The target was a fucolectin tachylectin-4 pentraxin-1 domain-containing protein from Anura.

Target sequence: MKLLLLVVLVWTASDEASADRNLALEGRATMSSIWMDPHIHQSFLGDAINGIDGNTDSVYFHGSCFHTGLDSPAWYRVDLLRTSRISSITITNRGDYGSRTNGAEIRIGDSLAKNGNNNPRCAVVTSIADGETRTYQCNNMVGRYVNIVLTGKTEFLHLCEVQIFGENLPRPFSCTV

Starting minibinder sequence: MTDEERNAFMEEALEELIRQAEAAGPGAAEHLARLEELRERARGKYSREDMEEIHNELEELAKALYRLRQQQ

Backbone model:
Amino acid sequence: MKLLLLVVLVWTASDEASADRNLALEGRATMSSIWMDPHIHQSFLGDAINGIDGNTDSVYFHGSCFHTGLDSPAWYRVDLLRTSRISSITITNRGDYGSRTNGAEIRIGDSLAKNGNNNPRCAVVTSIADGETRTYQCNNMVGRYVNIVLTGKTEFLHLCEVQIFGENLPRPFSCTV
Amino acid sequence: MTDEERNAFMEEALEELIRQAEAAGPGAAEHLARLEELRERARGKYSREDMEEIHNELEELAKALYRLRQQQ
Repeated sequence: MKLLLLVVLVWTASDEASADRNLALEGRATMSSIWMDPHIHQSFLGDAINGIDGNTDSVYFHGSCFHTGLDSPAWYRVDLLRTSRISSITITNRGDYGSRTNGAEIRIGDSLAKNGNNNPRCAVVTSIADGETRTYQCNNMVGRYVNIVLTGKTEFLHLCEVQIFGENLPRPFSCTV
Repeated sequence: MTDEERNAFMEEALEELIRQAEAAGPGAAEHLARLEELRERARGKYSREDMEEIHNELEELAKALYRLRQQQ
């Protein structure tokens, strides 16, 4: 009885942890600002959703990248809607002017203090080439918010995809349908 | 995004930066002159590649105007 229970717990935990998925596809994105927001039209070339829509096209003018305004700091936040375990984050840089991303910090946590930019750091994007897709290991950090922030400079931030691999942490009960 | 939506975005971006350059005064005269040249180019017939070049220059002009405003 006790041994069988332990085996079941180990197996179910192992099976659940074997299938990381891109959590960003179900999230909501916010930015520090949007570059040249046209007040008359509903569609924005650099809208925040472009960073989590599954489209890794690195040509900004195809409408596939988010693009902040000129901010100090510029930042992008993905709200995963639930606290989640995050194994890795993959970013696809813009196909031109990609050096603007250099020095960005990837931060993961549950706090919205400083717009989520004060959460623990997963990685620094020390150098990333134009159009490069690069993966950063986050060592199963836990958080609801994933921020990418350009601290210490006034700059545009633009990425064409942000993929956040992990799993939502369980919600142990549901009171409604 | 349609070409028409992209053109409207470009026109709004140009007009906004021209307003910023005008408000910055005589120190931004060179930037304003360049913006007016880009506006005239954007009103003519042009390729999608031309639009991308104009927009990329607008990004650099926005940074230049920001730096100028910080020096006041």

All structures and effects on binding described here were computed rather than measured.

In the first trial, under the change of Leu58 to Phe, predicted binding was worse. In the binder's third helix, leucine had only grazed the target's Trp35, whereas phenylalanine packed against it. However, the binder shifted and lost hydrogen bonds to target Trp35 and Asp96, suggesting that the ring fitted only at its neighbours' expense. The starting design remained the parent, the best design so far and the basis of the next trial.

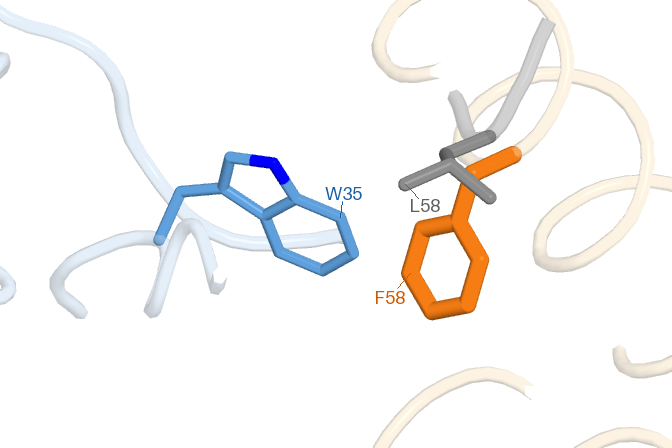
Leu58 to Phe beside target Trp35, with the old side chain gray, the new one orange and target residues blue. The close-ups each come from a single predicted structure, whose polar contacts are dashed; the text follows the consensus of the predictions, so the two can differ.

Changing Glu12 to Ala and His55 to Leu together strongly favored predicted binding, and this variant became the parent. In the first helix, Glu12 had brushed target His39, Ile40 and His41, while alanine made no steady contact. In the third, Leu55 gave up histidine's hydrogen bond to target Trp35 and its packing on Tyr60, but stayed against Phe61. Leucine may suit this aromatic patch, although neither change could be credited alone.

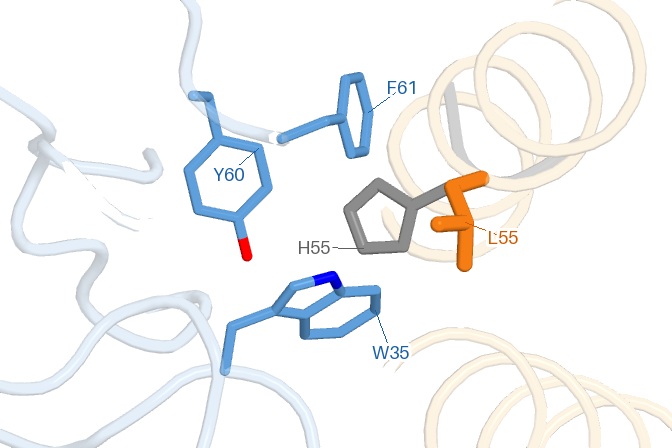
His55 to Leu, with target Trp35, Tyr60 and Phe61.

By the model's reckoning, the Lys63 to Val variant was a far weaker binder than the parent. This third-helix lysine had packed against target Leu70 and Phe156 and formed a salt bridge with Glu155. Valine reached only Leu70. The lysine's length and charge apparently outweighed any repulsion from the target's nearby Arg100.

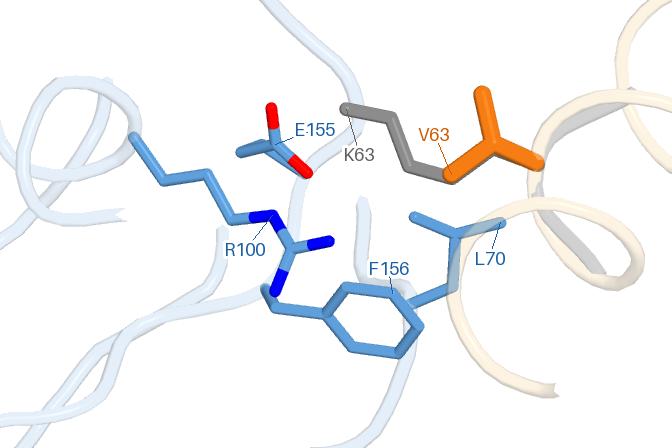
Lys63 to Val, with target Leu70, Arg100, Glu155 and Phe156.

For Glu59 to Leu, the direction of predicted binding was steeply downward. From the third helix, the glutamate had formed salt bridges with target Arg94 and Arg100, hydrogen-bonded to His67 and lain against Trp35 and Phe156. The variant could not be placed with confidence, plausibly because leucine offered the polar groups no partner.

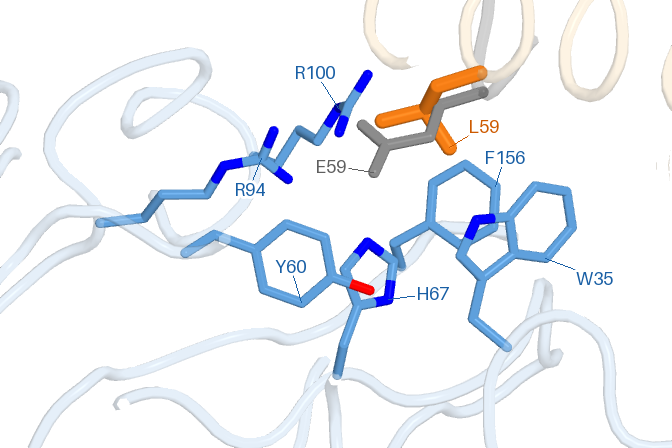
Glu59 to Leu, laid onto the parent's pose, with target Trp35, His67, Arg94, Arg100 and Phe156.

With Lys63 changed to Leu, modelled binding was far worse. Like valine, leucine retained target Leu70 but lost Phe156 and the salt bridge to Glu155, and binder Glu60 lost its bridge to target Arg100. A larger hydrophobic side chain seemed no substitute for lysine.

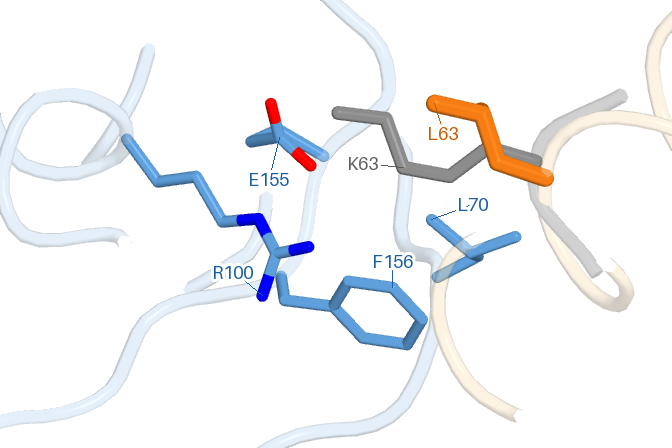
Lys63 to Leu, with target Leu70, Arg100, Glu155 and Phe156.

Leu55 to Pro, within the binding region, strongly disfavored predicted binding. Proline still touched target Phe61, but binder Glu52 lost that ring and binder Phe9 lost target Trp35. Lacking a backbone amide hydrogen, proline probably disturbed the third helix.

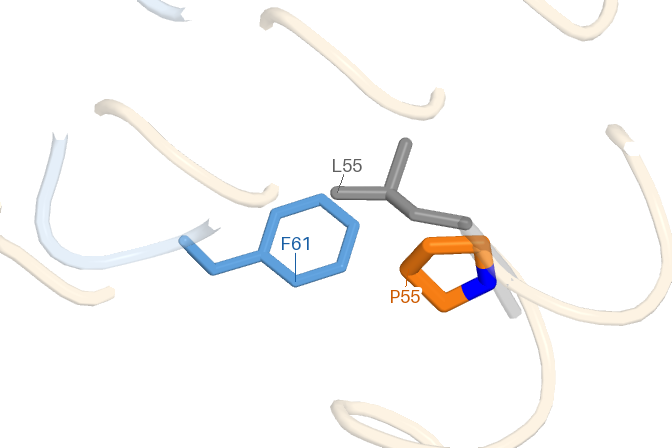
Leu55 to Pro, with target Phe61.

The Ala13 to Leu variant was computed to be a weaker binder than the parent. The first-helix alanine had rested on target Met36, whereas leucine met Trp35 instead. A small side chain may sit more comfortably against the methionine.

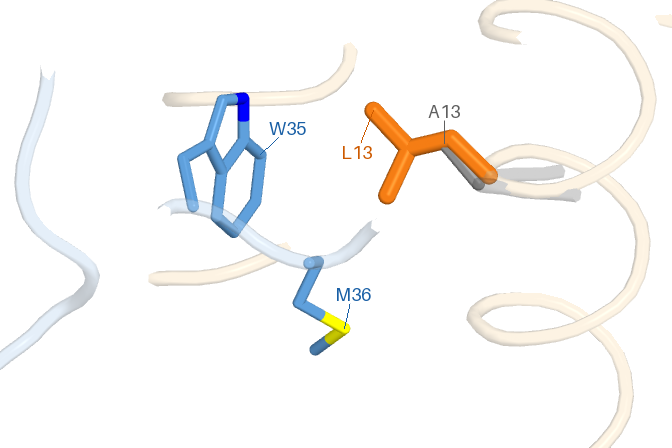
Ala13 to Leu, with target Trp35 and Met36.

Asn56 to Gly moved predicted binding upward and was carried forward. The third-helix asparagine had hydrogen-bonded to target Arg94 and Asp96 and packed against Phe61 and Tyr97, while glycine scarcely reached the target. Elsewhere, binder Arg6 and Arg48 gained packing on target Phe61, and Arg6 hydrogen-bonded to the backbone of target His62. Removing the side chain may have let the binder settle more favorably.

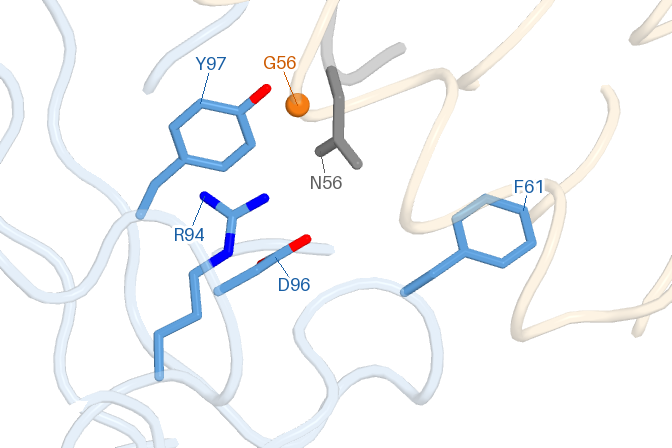
Asn56 to Gly, with target Phe61, Arg94, Asp96 and Tyr97.

Under Arg48 to Ile, predicted binding was better, and the variant became the parent. Early in the third helix, arginine had touched target Phe61 and His62, of which isoleucine kept only His62. The benefit may have arisen in the first helix, where Glu5 gained contact with target Ser43, and Ala8 and Phe9 with target His41.

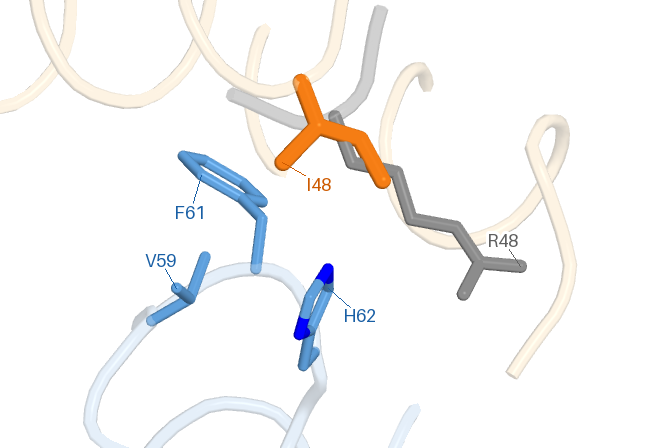
Arg48 to Ile, with target Val59, Phe61 and His62.

Ala62 to Leu, in the third helix, disfavored modelled binding. Leucine packed against target Trp35, Leu70 and Phe156, which alanine had only skimmed. However, the first helix lost contacts with target Ser43, His41 and the Phe61 backbone, so the added bulk may have unsettled the other side of the interface.

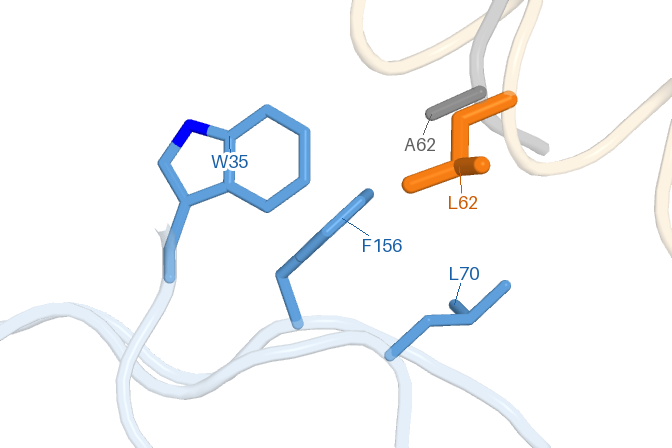
Ala62 to Leu, with target Trp35, Leu70 and Phe156.

By the model's reckoning, the Phe9 to Ser variant bound far more weakly than the parent. The first-helix ring had lain among target Trp35, Met36, His41, Leu45, Tyr60 and Phe61. Small, polar serine kept only Met36, presumably leaving this largely hydrophobic site unfilled.

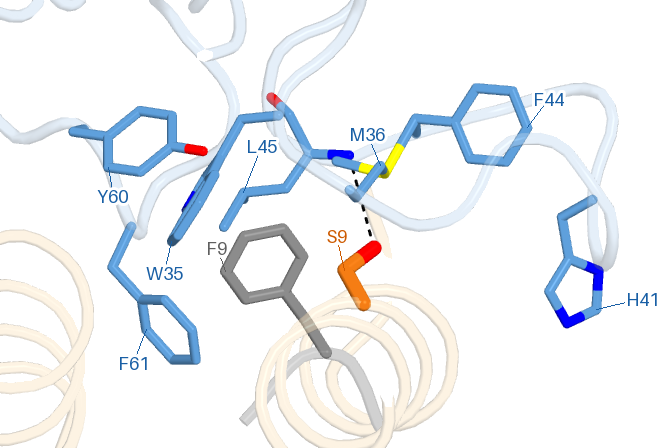
Phe9 to Ser, with target Trp35, Met36, His41, Leu45, Tyr60 and Phe61.

For Glu16 to Lys, predicted binding fell sharply. The first-helix glutamate had made only glancing contact with target Met36, yet the variant had no reliable placement. The contacts did not explain this, although the charge reversal may have mattered.

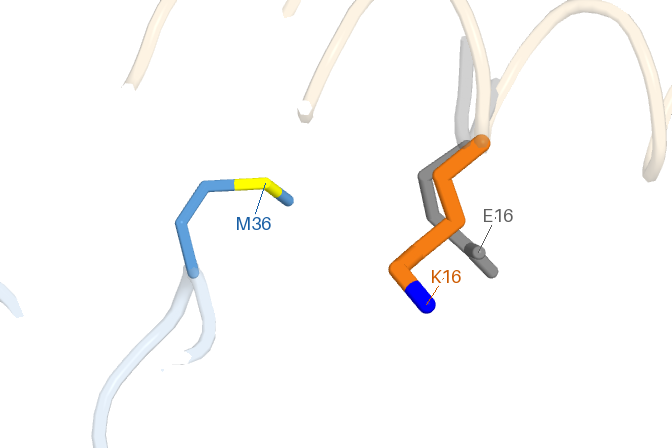
Glu16 to Lys, laid onto the parent's pose, with target Met36.

Under Glu5 to Leu, predicted binding was essentially unaffected, and the parent was retained. Both side chains rested on target Ser43, suggesting that this contact near the start of the first helix did not depend on charge.

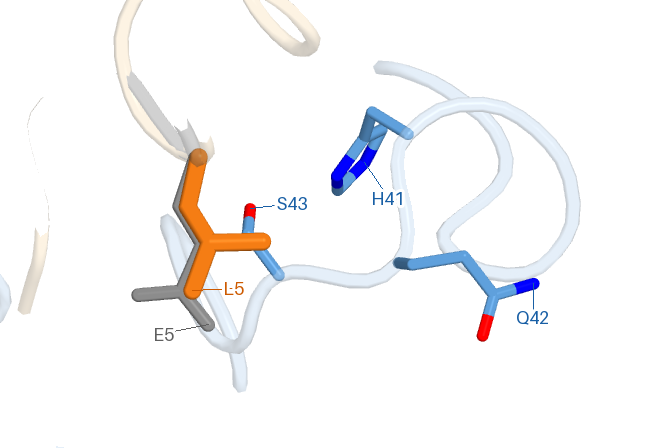
Glu5 to Leu, with target His41, Gln42 and Ser43.

Leu58 to Phe, repeated in the current parent, strongly disfavored predicted binding. The ring again turned a marginal contact with target Trp35 into packing, but binder Ala8, Phe9 and Ala12 lost target His41, Trp35 and Ile40, respectively. As before, the bulk seemed to displace more useful contacts.

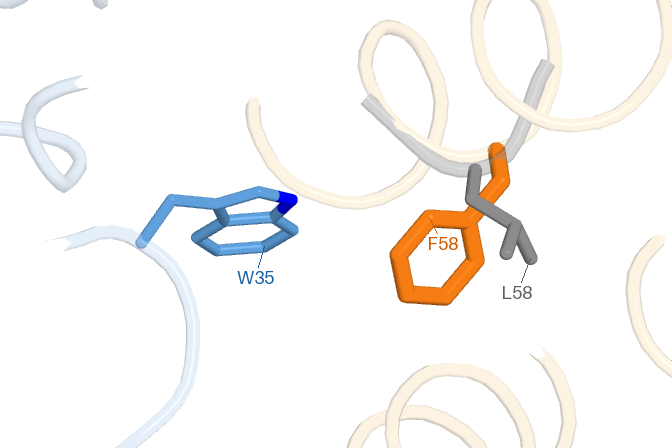
Leu58 to Phe, with target Trp35.

The Glu52 to Val variant was predicted to be a far weaker binder than the parent. The third-helix glutamate had lain along target Val59, Tyr60 and Phe61, hydrogen-bonding to the backbone of the latter two. Valine, whose side chain cannot form such bonds, held no lasting contact, and the binder shifted, suggesting that an anchor had been lost.

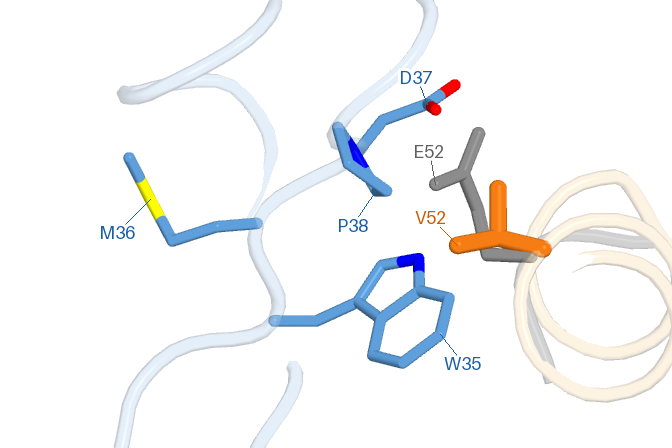
Glu52 to Val, with the parent laid onto the new pose beside target Trp35, Met36, Asp37 and Pro38.

When Lys63 to Leu was tried in the current parent, the direction of predicted binding was downward. Leucine again kept target Leu70 while forfeiting Phe156 and the Glu155 salt bridge, consistent with a preference for a long, positive side chain. Binder Tyr66 also lost target Leu70.

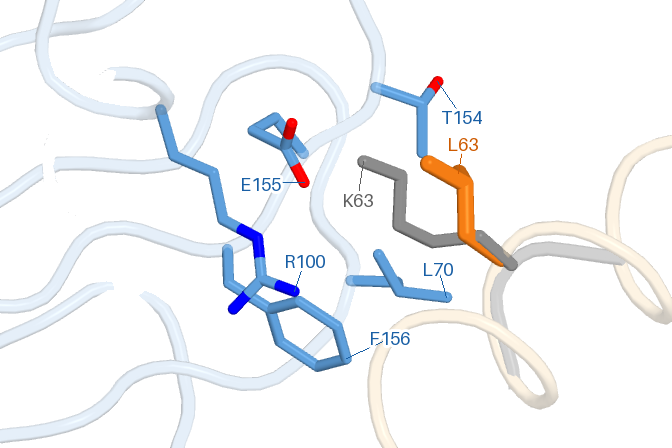
Lys63 to Leu, with target Leu70, Arg100, Thr154, Glu155 and Phe156.

Under Met10 to Gly combined with Tyr66 to His, computed binding was worse. Glycine removed the methionine's packing on target Phe61 and may have loosened the first helix. In the third helix, histidine preserved tyrosine's contacts with target Leu70 and Thr154. The two contributions could not be separated.

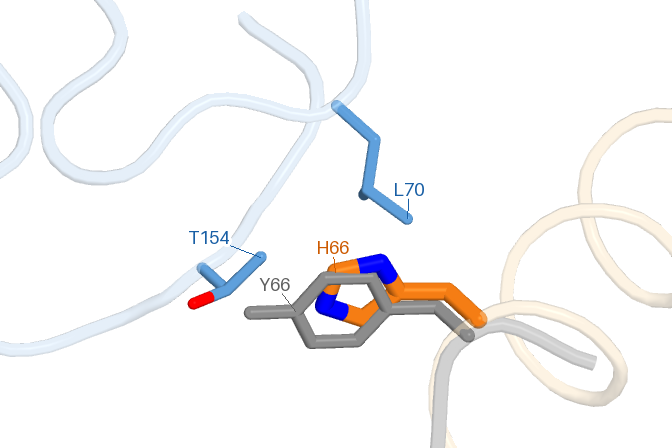
Tyr66 to His, with target Leu70 and Thr154.

The best design overall carried Glu12 to Ala, Arg48 to Ile, His55 to Leu and Asn56 to Gly. Its interface was modelled with confidence, and its predicted binding was far better than that of the starting design.

Final sequence: MTDEERNAFMEAALEELIRQAEAAGPGAAEHLARLEELRERARGKYSIEDMEEILGELEELAKALYRLRQQQ

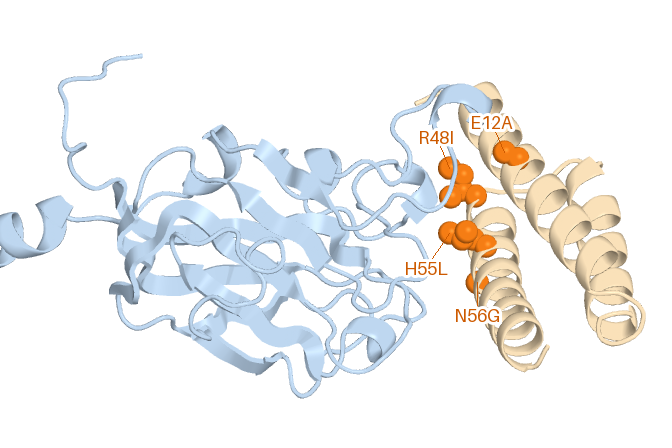
The whole final complex, with the target pale blue, the binder pale orange and side chains that differ from the start as orange spheres.

The predictions favored a binder that combined hydrophobic packing with well-placed charges. The packing called for a large aromatic residue at binder position 9, with leucine at 55, against the target's Trp35, Tyr60 and Phe61. The charges were glutamate at 52 for the target backbone at Tyr60 and Phe61, glutamate at 59 for target His67, Arg94 and Arg100, and lysine at 63 for target Glu155. Glycine was preferred at binder position 56 and isoleucine at 48, while alanine at 12 was tested only alongside leucine at 55, and position 5 tolerated either glutamate or leucine. The predictions disfavored hydrophobic replacements for the three charged anchors, serine at 9, lysine at 16, proline at 55, and added bulk at 13, 58 or 62, where new packing on target Trp35 came at the cost of other contacts.